The target is a TetR-family transcriptional regulator from unclassified Pseudobutyrivibrio, and the binder is a nanobody; residues are numbered sequentially along each chain as shown.

Target sequence: MARRKKEEAIVHQERIAEAAMELFKTKGISNTKMDEIAAAAGYGKATLYVYFKNKQEIISFLAYYSFSKLKDAIVQAVEVGNERKEIFLGVCKSIESFEKDYPDFFRMSLGNVTESIEPESKWAKFTYEVGEEINKIIIQYLEDGVSSRVFSKIDNYYEGIFRIWGMVSGLIMISGSKENYLKSETSFDREKFLEEGYVKIYETLLL

Starting nanobody sequence: DVQLVESGGGLVQPGGSLRLSCAASESTIKYYAMAWYRQGPGEQRELVAVIFTSGGTDYADSVKGRFTISRDNAKNMVYLLMSNLRPEDTAVYYCNRLLRTPWGQGTQVTVSS

This is the structural model for those sequences.
Amino acid sequence: MARRKKEEAIVHQERIAEAAMELFKTKGISNTKMDEIAAAAGYGKATLYVYFKNKQEIISFLAYYSFSKLKDAIVQAVEVGNERKEIFLGVCKSIESFEKDYPDFFRMSLGNVTESIEPESKWAKFTYEVGEEINKIIIQYLEDGVSSRVFSKIDNYYEGIFRIWGMVSGLIMISGSKENYLKSETSFDREKFLEEGYVKIYETLLL
Amino acid sequence: DVQLVESGGGLVQPGGSLRLSCAASESTIKYYAMAWYRQGPGEQRELVAVIFTSGGTDYADSVKGRFTISRDNAKNMVYLLMSNLRPEDTAVYYCNRLLRTPWGQGTQVTVSS
Repeated sequence: MARRKKEEAIVHQERIAEAAMELFKTKGISNTKMDEIAAAAGYGKATLYVYFKNKQEIISFLAYYSFSKLKDAIVQAVEVGNERKEIFLGVCKSIESFEKDYPDFFRMSLGNVTESIEPESKWAKFTYEVGEEINKIIIQYLEDGVSSRVFSKIDNYYEGIFRIWGMVSGLIMISGSKENYLKSETSFDREKFLEEGYVKIYETLLL
Repeated sequence: DVQLVESGGGLVQPGGSLRLSCAASESTIKYYAMAWYRQGPGEQRELVAVIFTSGGTDYADSVKGRFTISRDNAKNMVYLLMSNLRPEDTAVYYCNRLLRTPWGQGTQVTVSS
């Protein structure tokens, strides 16, 4: 096994977490064992336990890590985009990529996030805080549009962002779950379906 | 690529206080939880304090009640107020976005009688 360079703990944690995520996609969380995660990440079993006490802590870290990746993508979309529609579509694509890369955590984000992770874990607190950071970014985006008279008035911004989250996530989920059915019934192109859906959601915001 | 410059370290007697500062090159730090880390001689870098964008904070057990993290997003600044310093707090202190690389130069804090 190739020797790992001496690196920061977070680099090792990320490598272990990403290996775990690939196993979770392939065989499911309950069927994945710590020994398998260690081997997939290129570590001995003892080295894995230096960074994580058990599988539950890896799952808790992954919740934080995946939400952090989503936040990074959203920040990039809002900072790089030149106009409101472009920014909105970039945020939608960030959520789409989040589902593709972290499907178990995408589904978890639509339900009770704490059911699969220990509520007293620091990673649960960090995950909650990252979620609030994402909410704040999206709320500010909406506030800017309302104050510029581009978007219609929004009475409750938390409800506003969760309606958008629900609509975008719903399109992602149903187009994935029903892809084979839709292809059998029509000339279905999921990418086009999603792009057109995101545009329609954006249009609901306009004054 | 955010550049972070730590300052405010120095030599201090046990029981003393110091205030560390972290200046960021970009306003994008406003989107991130910010943290102070430290690395003692021959030790791994450890997380000391976190401040979230909500204003919520978290501290290592070894510094609870003695250290206070704060931020000023308008000035792109993060601070660590360290009180009742102990020899065990001797380290190079680094500022960063929570759980991110790369690292700045850090600022040396030495607590010695």

Every structure and every outcome described here was computed, not measured in a laboratory.

## Trial 1: L98→Y

The first candidate carried a single mutation in CDR3, L98→Y. In the starting design, the leucine packed against Y64 and F126 of the target, two aromatic residues that form a greasy patch.

The candidate came out far behind in the prediction, so the starting design remained the running best. The model gave no dependable placement for Y98, so its contacts cannot be read. One possible reason is that tyrosine brought a polar hydroxyl to a spot where leucine had offered only hydrocarbon.

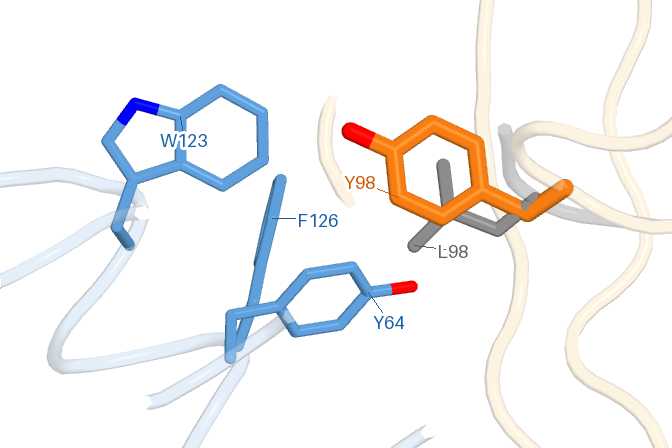
Close-up of L98→Y near target residues Y64, W123 and F126, with the old side chain in gray, the new one in orange and the target in blue. Each close-up shows one of several predicted models, with close polar atoms joined by dashes; the text counts only contacts that most of the models share.

## Trial 2: T28→H, D58→L, R100→L

This candidate combined three mutations, one in each CDR. T28, in CDR1, packed on the target's E79. D58, in CDR2, formed a salt bridge with the target's K125, and R100, in CDR3, formed another with the target's D72. Both leucines therefore replaced a charged residue that had an oppositely charged partner.

Together the three were computed to be strongly unfavorable, and the starting design was kept. No trustworthy pose emerged for the new side chains. Losing two charge pairs at once probably hurt, since leucine cannot replace either, but the trial does not show how much each mutation contributed.

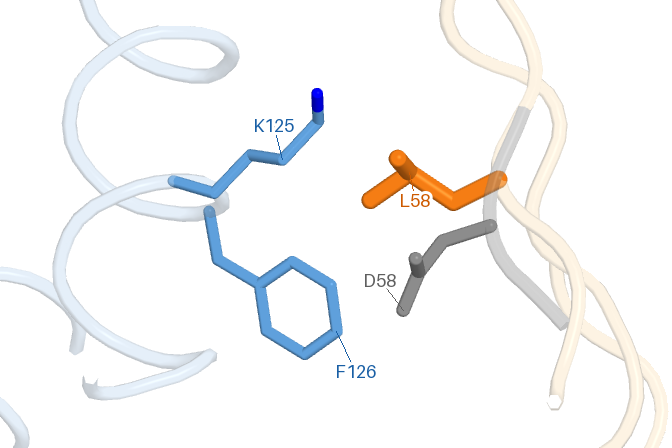
Close-up of D58→L near target residues K125 and F126.

## Trial 3: T28→R, L98→F, T101→S

Again three mutations were made together. T28 packed on the target's E79, and L98 packed on Y64 and F126. T101, near the end of CDR3, had no steady contact with the target.

This candidate came out ahead in the prediction and became the running best. F98 still packed on Y64 and F126, as an aromatic ring can readily do. R28 only grazed E79, despite the opposite charges, and S101 remained without a steady contact. Elsewhere, V50 now packed on F126, F52 on E133, and the backbone of T53 hydrogen-bonded to E133. In exchange, Y32 lost its packing on K71 and its hydrogen bond to D72, and A33 lost its backbone hydrogen bond to E133. The gain may reflect this reshuffling as much as any one mutation; the trial cannot separate them.

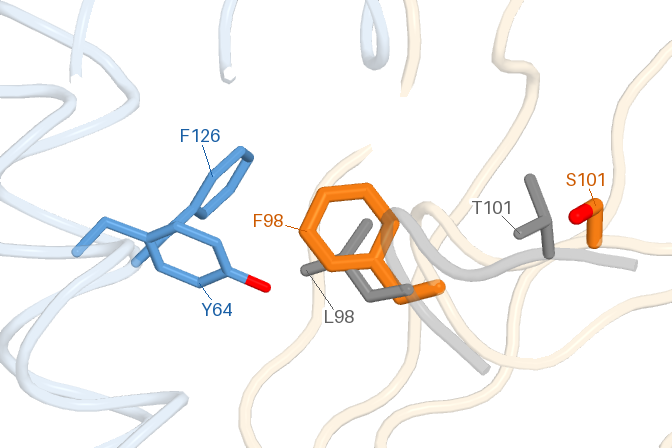
Close-up of L98→F and T101→S near target residues Y64 and F126.

## Trial 4: R28→Q, Y31→F, Y59→M, L99→Y

Four positions changed in the next candidate. R28 made only light contact with the target's E79. Y31, in CDR1, was much busier: it packed on V75, E79 and I137, hydrogen-bonded to E79, and made a backbone hydrogen bond to K71. Y59, in CDR2, lightly touched K122. L99, in CDR3, packed on I10, Y64 and W123.

The prediction put this candidate far behind, and the design from trial 3 stayed in place. With no reliable pose, the new contacts are unknown. Y31 and L99 had the most contact to lose, and tyrosine's added polarity at 99 may have suited its greasy neighbors poorly, but the blame cannot be assigned.

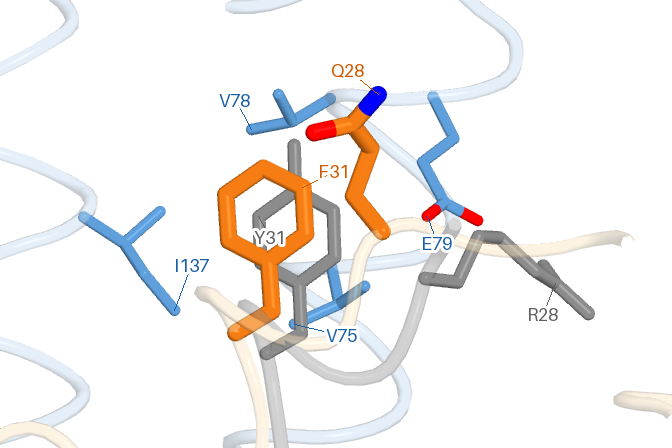
Close-up of Y31→F and R28→Q near target residues V75, V78, E79 and I137.

## Trial 5: R28→T, F98→L, R100→S, S101→T

Three of these mutations restored starting residues: T28, L98 and T101. The fourth, R100→S, was new. In the running best, R28 barely met E79, F98 packed on Y64 and F126, R100 formed a salt bridge with D72, and S101 had no steady contact.

In the prediction, the candidate was about level with the running best, which was retained. L98 packed on the same two aromatics that F98 had, while T28, S100 and T101 all lacked steady contacts. Serine carries no charge, so the salt bridge to D72 was gone. Its loss may have mattered little, or another of the mutations may have offset it.

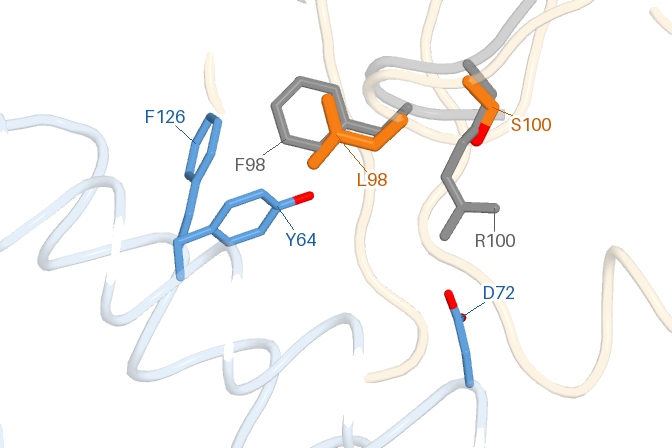
Close-up of F98→L and R100→S near target residues Y64, D72 and F126.

## Trial 6: L99→F

Here L99 changed alone, with F98 still beside it. The leucine packed on the target's I10, Y64 and W123, a largely hydrophobic pocket.

This mutation was computed to be unfavorable, and L99 stayed. F99 kept all three contacts and added F61, so the shortfall was not a matter of lost packing at this position. Elsewhere, Y31 lost its hydrogen bond to E79, and R100 came close to the like-charged K71. The larger ring may have disturbed its surroundings.

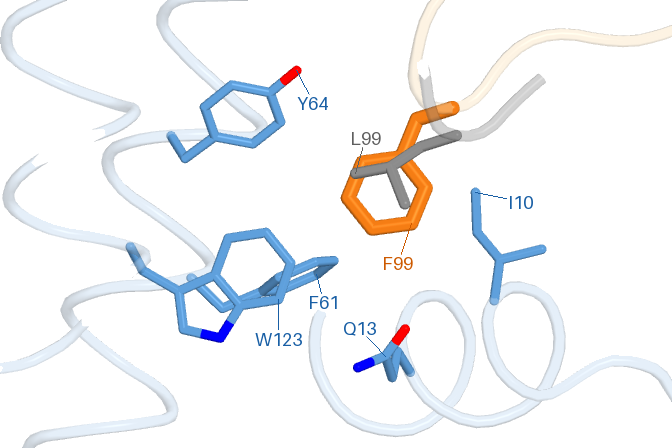
Close-up of L99→F near target residues I10, Q13, F61, Y64 and W123.

## Trial 7: T53→S

This mutation was in CDR2. T53 packed on the target's E133, and its backbone hydrogen-bonded to E133 and K136.

The candidate came out ahead in the prediction, and S53 was carried forward. Serine kept the packing and both backbone hydrogen bonds, and gained a further hydrogen bond to E133. Both residues have a hydroxyl, but serine lacks threonine's methyl group, and the smaller side chain may have fitted more easily beside the glutamate.

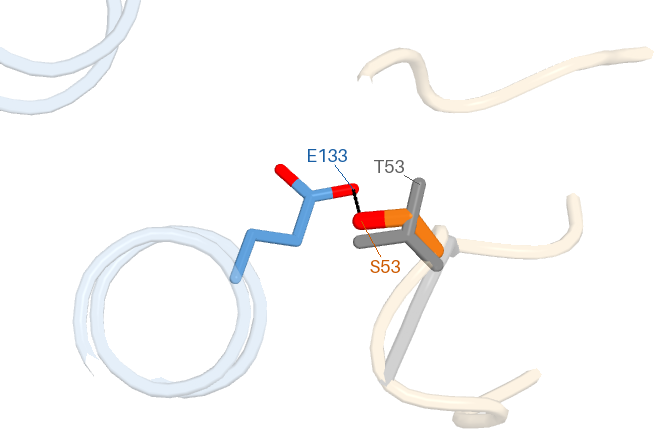
Close-up of T53→S near target residue E133.

## Trial 8: L99→F

The mutation from trial 6 was tried again, now with S53 in the background and F98 still next door. L99 packed on I10, Y64 and W123 as before.

Once more the candidate fell behind in the prediction, leaving L99 in the running best. F99 again added F61 to the leucine's contacts. This time no other contact changes were recorded, so the contacts do not explain the result. Crowding by a second bulky ring beside F98 is one possibility.

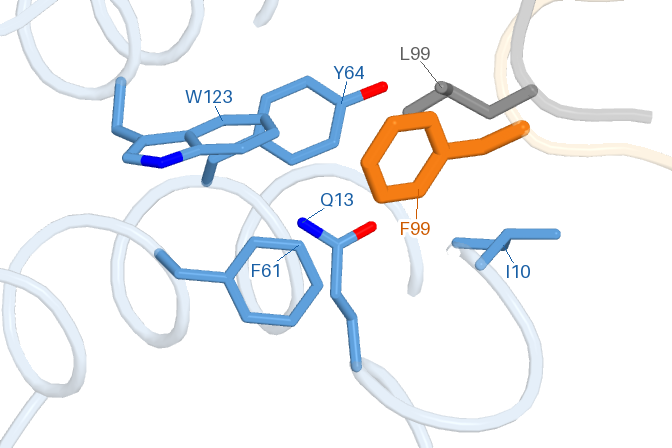
Close-up of L99→F, with S53 in the background, near target residues I10, Q13, F61, Y64 and W123.

## Trial 9: S54→G

S54, also in CDR2, hydrogen-bonded to the target's E129 and packed on E132. The mutation to glycine removed its side chain.

The change was computed to be unfavorable, so S54 was kept. G54 only brushed E133 and K136. Without a hydroxyl, glycine had no side chain with which to satisfy E129, which likely accounts for the loss.

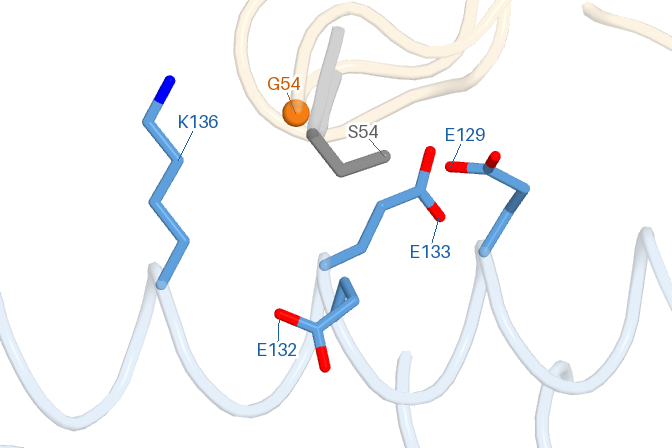
Close-up of S54→G near target residues E129, E132, E133 and K136.

## Trial 10: D58→G

D58 formed salt bridges with two target lysines, K122 and K125, and packed on K122 and F126. This candidate replaced it with glycine.

It came out behind in the prediction, and D58 remained. G58 had only faint contact with K125. The natural inference is that a negative charge is useful beside these two lysines, and glycine has none to offer.

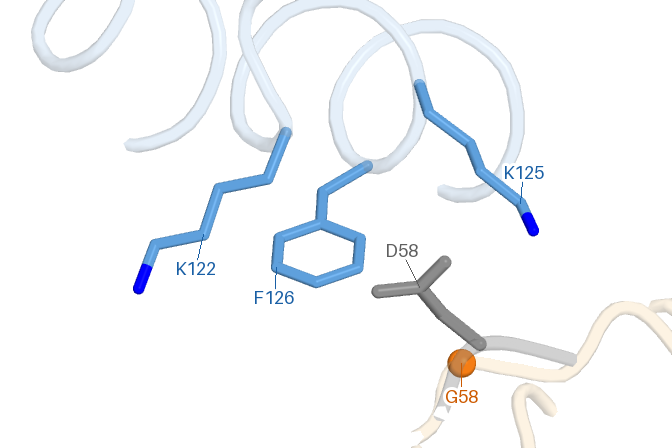
Close-up of D58→G near target residues K122, K125 and F126.

## Trial 11: F52→I, S54→P, Y59→F, L99→F

Three of these four mutations fell in CDR2. F52 packed on F126, E129 and E133; S54 hydrogen-bonded to E129 and packed on E132; Y59 lightly touched K122. In CDR3, L99 packed on I10, Y64 and W123.

As a set, they were computed to be highly unfavorable, and none was carried forward. The model offered no dependable pose. Proline, like glycine, lacks the hydroxyl that S54 used, which may have contributed, but the four effects cannot be untangled.

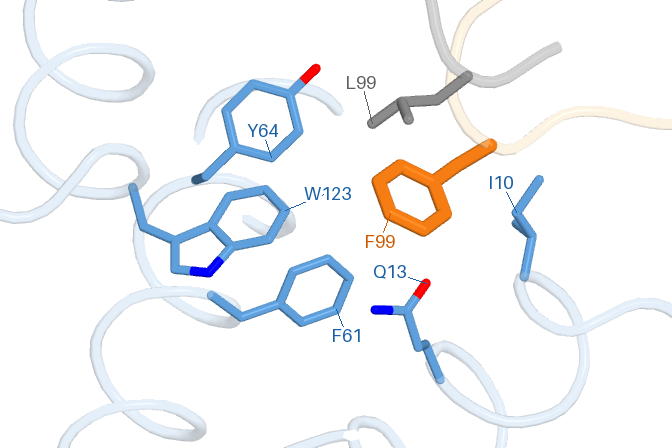
Close-up of L99→F near target residues I10, Q13, F61, Y64 and W123.

## Trial 12: Y32→F, S53→R, T57→R, R100→K

Y32, in CDR1, lightly touched K71, D72, V75 and E133. S53 packed on E133, hydrogen-bonded to it, and made backbone hydrogen bonds to E133 and K136. The backbone of T57 hydrogen-bonded to K125, and R100 made slight contact with E14 and D72.

This candidate finished far behind in the prediction, so the running best was unchanged. Its pose was too uncertain to interpret. R57 would have put a positive charge near K125, a plausible source of repulsion, though any of the four could have been responsible.

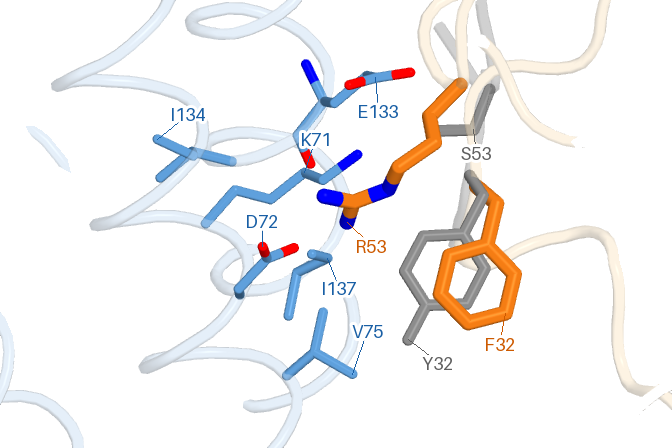
Close-up of S53→R and Y32→F, laid onto the earlier design's pose, near target residues K71, D72, V75, E133, I134 and I137.

## Trial 13: S53→V, F98→G, L99→Y, R100→S

One CDR2 residue and three neighbors in CDR3 changed here. S53 had its packing and hydrogen bonds at E133, plus a backbone hydrogen bond to K136. F98 packed on Y64 and F126, L99 on I10, Y64 and W123, and R100 lightly touched E14 and D72.

The combination was computed to be very unfavorable, and the running best stood. No reliable pose was found. Glycine at 98 removed a hydrophobic side chain and valine at 53 removed a hydroxyl; either could have hurt, but neither was tested alone.

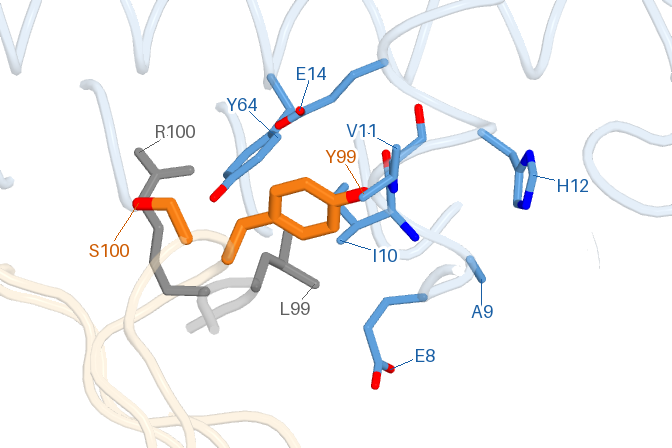
Close-up of L99→Y and R100→S, laid onto the earlier design's pose, near target residues E8, A9, I10, V11, H12, E14 and Y64.

## Trial 14: R28→T, T57→I, F98→L, L99→F

R28 barely met E79, and T57 made a backbone hydrogen bond to K125. F98 packed on Y64 and F126, and L99 on I10, Y64 and W123. The candidate restored T28 and L98, placed phenylalanine at 99, and introduced isoleucine at 57.

It came out ahead in the prediction and became the running best. F99 packed on I10, Y64, W123 and also F126, while L98 kept only F126. I57 preserved the backbone hydrogen bond, T28 still just grazed E79, and D58 lost its salt bridge with K122. Perhaps the smaller L98 made room for the ring at 99, which had fallen short twice beside F98. That remains an inference, because I57 and T28 arrived at the same time.

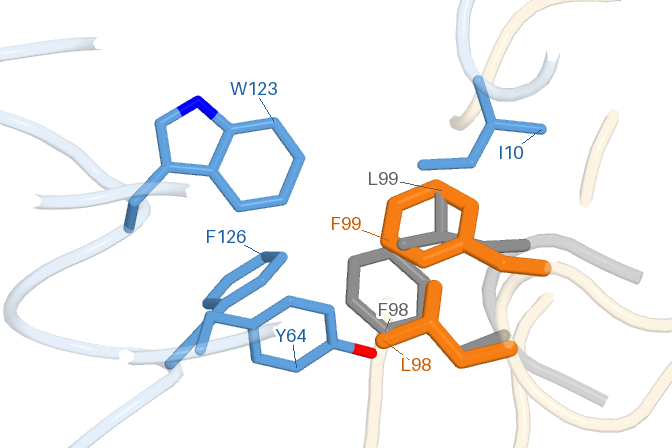
Close-up of L99→F and F98→L near target residues I10, Y64, W123 and F126.

## Trial 15: Y31→F

This mutation removed only the hydroxyl of Y31, which packed on V75, E79 and I137, hydrogen-bonded to E79, and made a backbone hydrogen bond to K71.

The prediction showed essentially no difference, and Y31 was retained. F31 kept the packing and the backbone hydrogen bond but lost the hydrogen bond to E79. The aromatic ring therefore seems to matter more here than the hydroxyl.

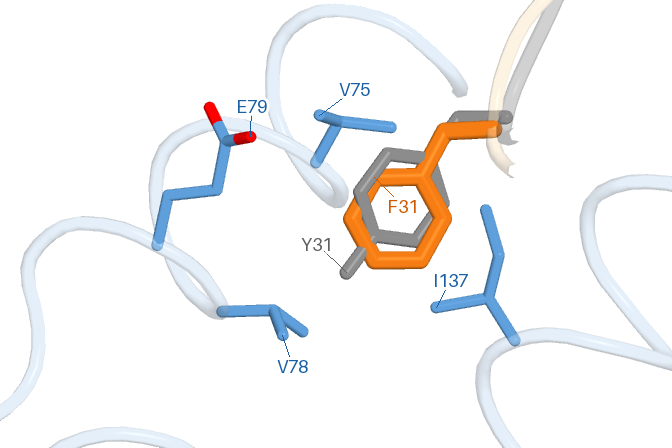
Close-up of Y31→F near target residues V75, V78, E79 and I137.

## The final design

The overall best was the candidate from trial 14, predicted to be far ahead of the starting design. It differs from the start by T53→S, T57→I, L99→F and T101→S.

Final nanobody sequence: DVQLVESGGGLVQPGGSLRLSCAASESTIKYYAMAWYRQGPGEQRELVAVIFSSGGIDYADSVKGRFTISRDNAKNMVYLLMSNLRPEDTAVYYCNRLFRSPWGQGTQVTVSS

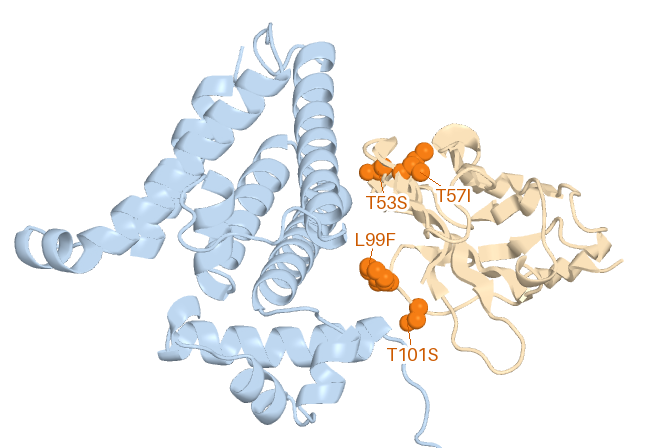
The whole final complex, with the target in pale blue, the binder in pale orange, and the side chains that differ from the start as orange spheres.

## What this target wants from a binder

The predictions favor a binder that pairs greasy CDR3 side chains with polar and acidic ones in CDR2. At 98 and 99, hydrophobic residues suit the patch formed by I10, Y64, W123 and F126. The two positions seem linked: phenylalanine at 99 fell short beside F98 but was part of a successful combination beside L98. Tyrosine is best avoided at 98, and at 99 it appeared only in combinations that failed.

In CDR2, a small hydroxyl residue suits position 53, beside E133, with serine favored over threonine. Serine at 54 serves E129, and an acid at 58 answers K122 and K125; glycine was unfavorable at both. Isoleucine at 57 is promising but was never isolated.

In CDR1, an aromatic ring at 31 suits V75, E79 and I137, with or without its hydroxyl. Position 28 had little steady contact, and its own effect is unresolved. R100 can pair with D72, but that bridge may be dispensable. R45 forms a salt bridge with E8 in the final model; it was never varied, so its importance remains open.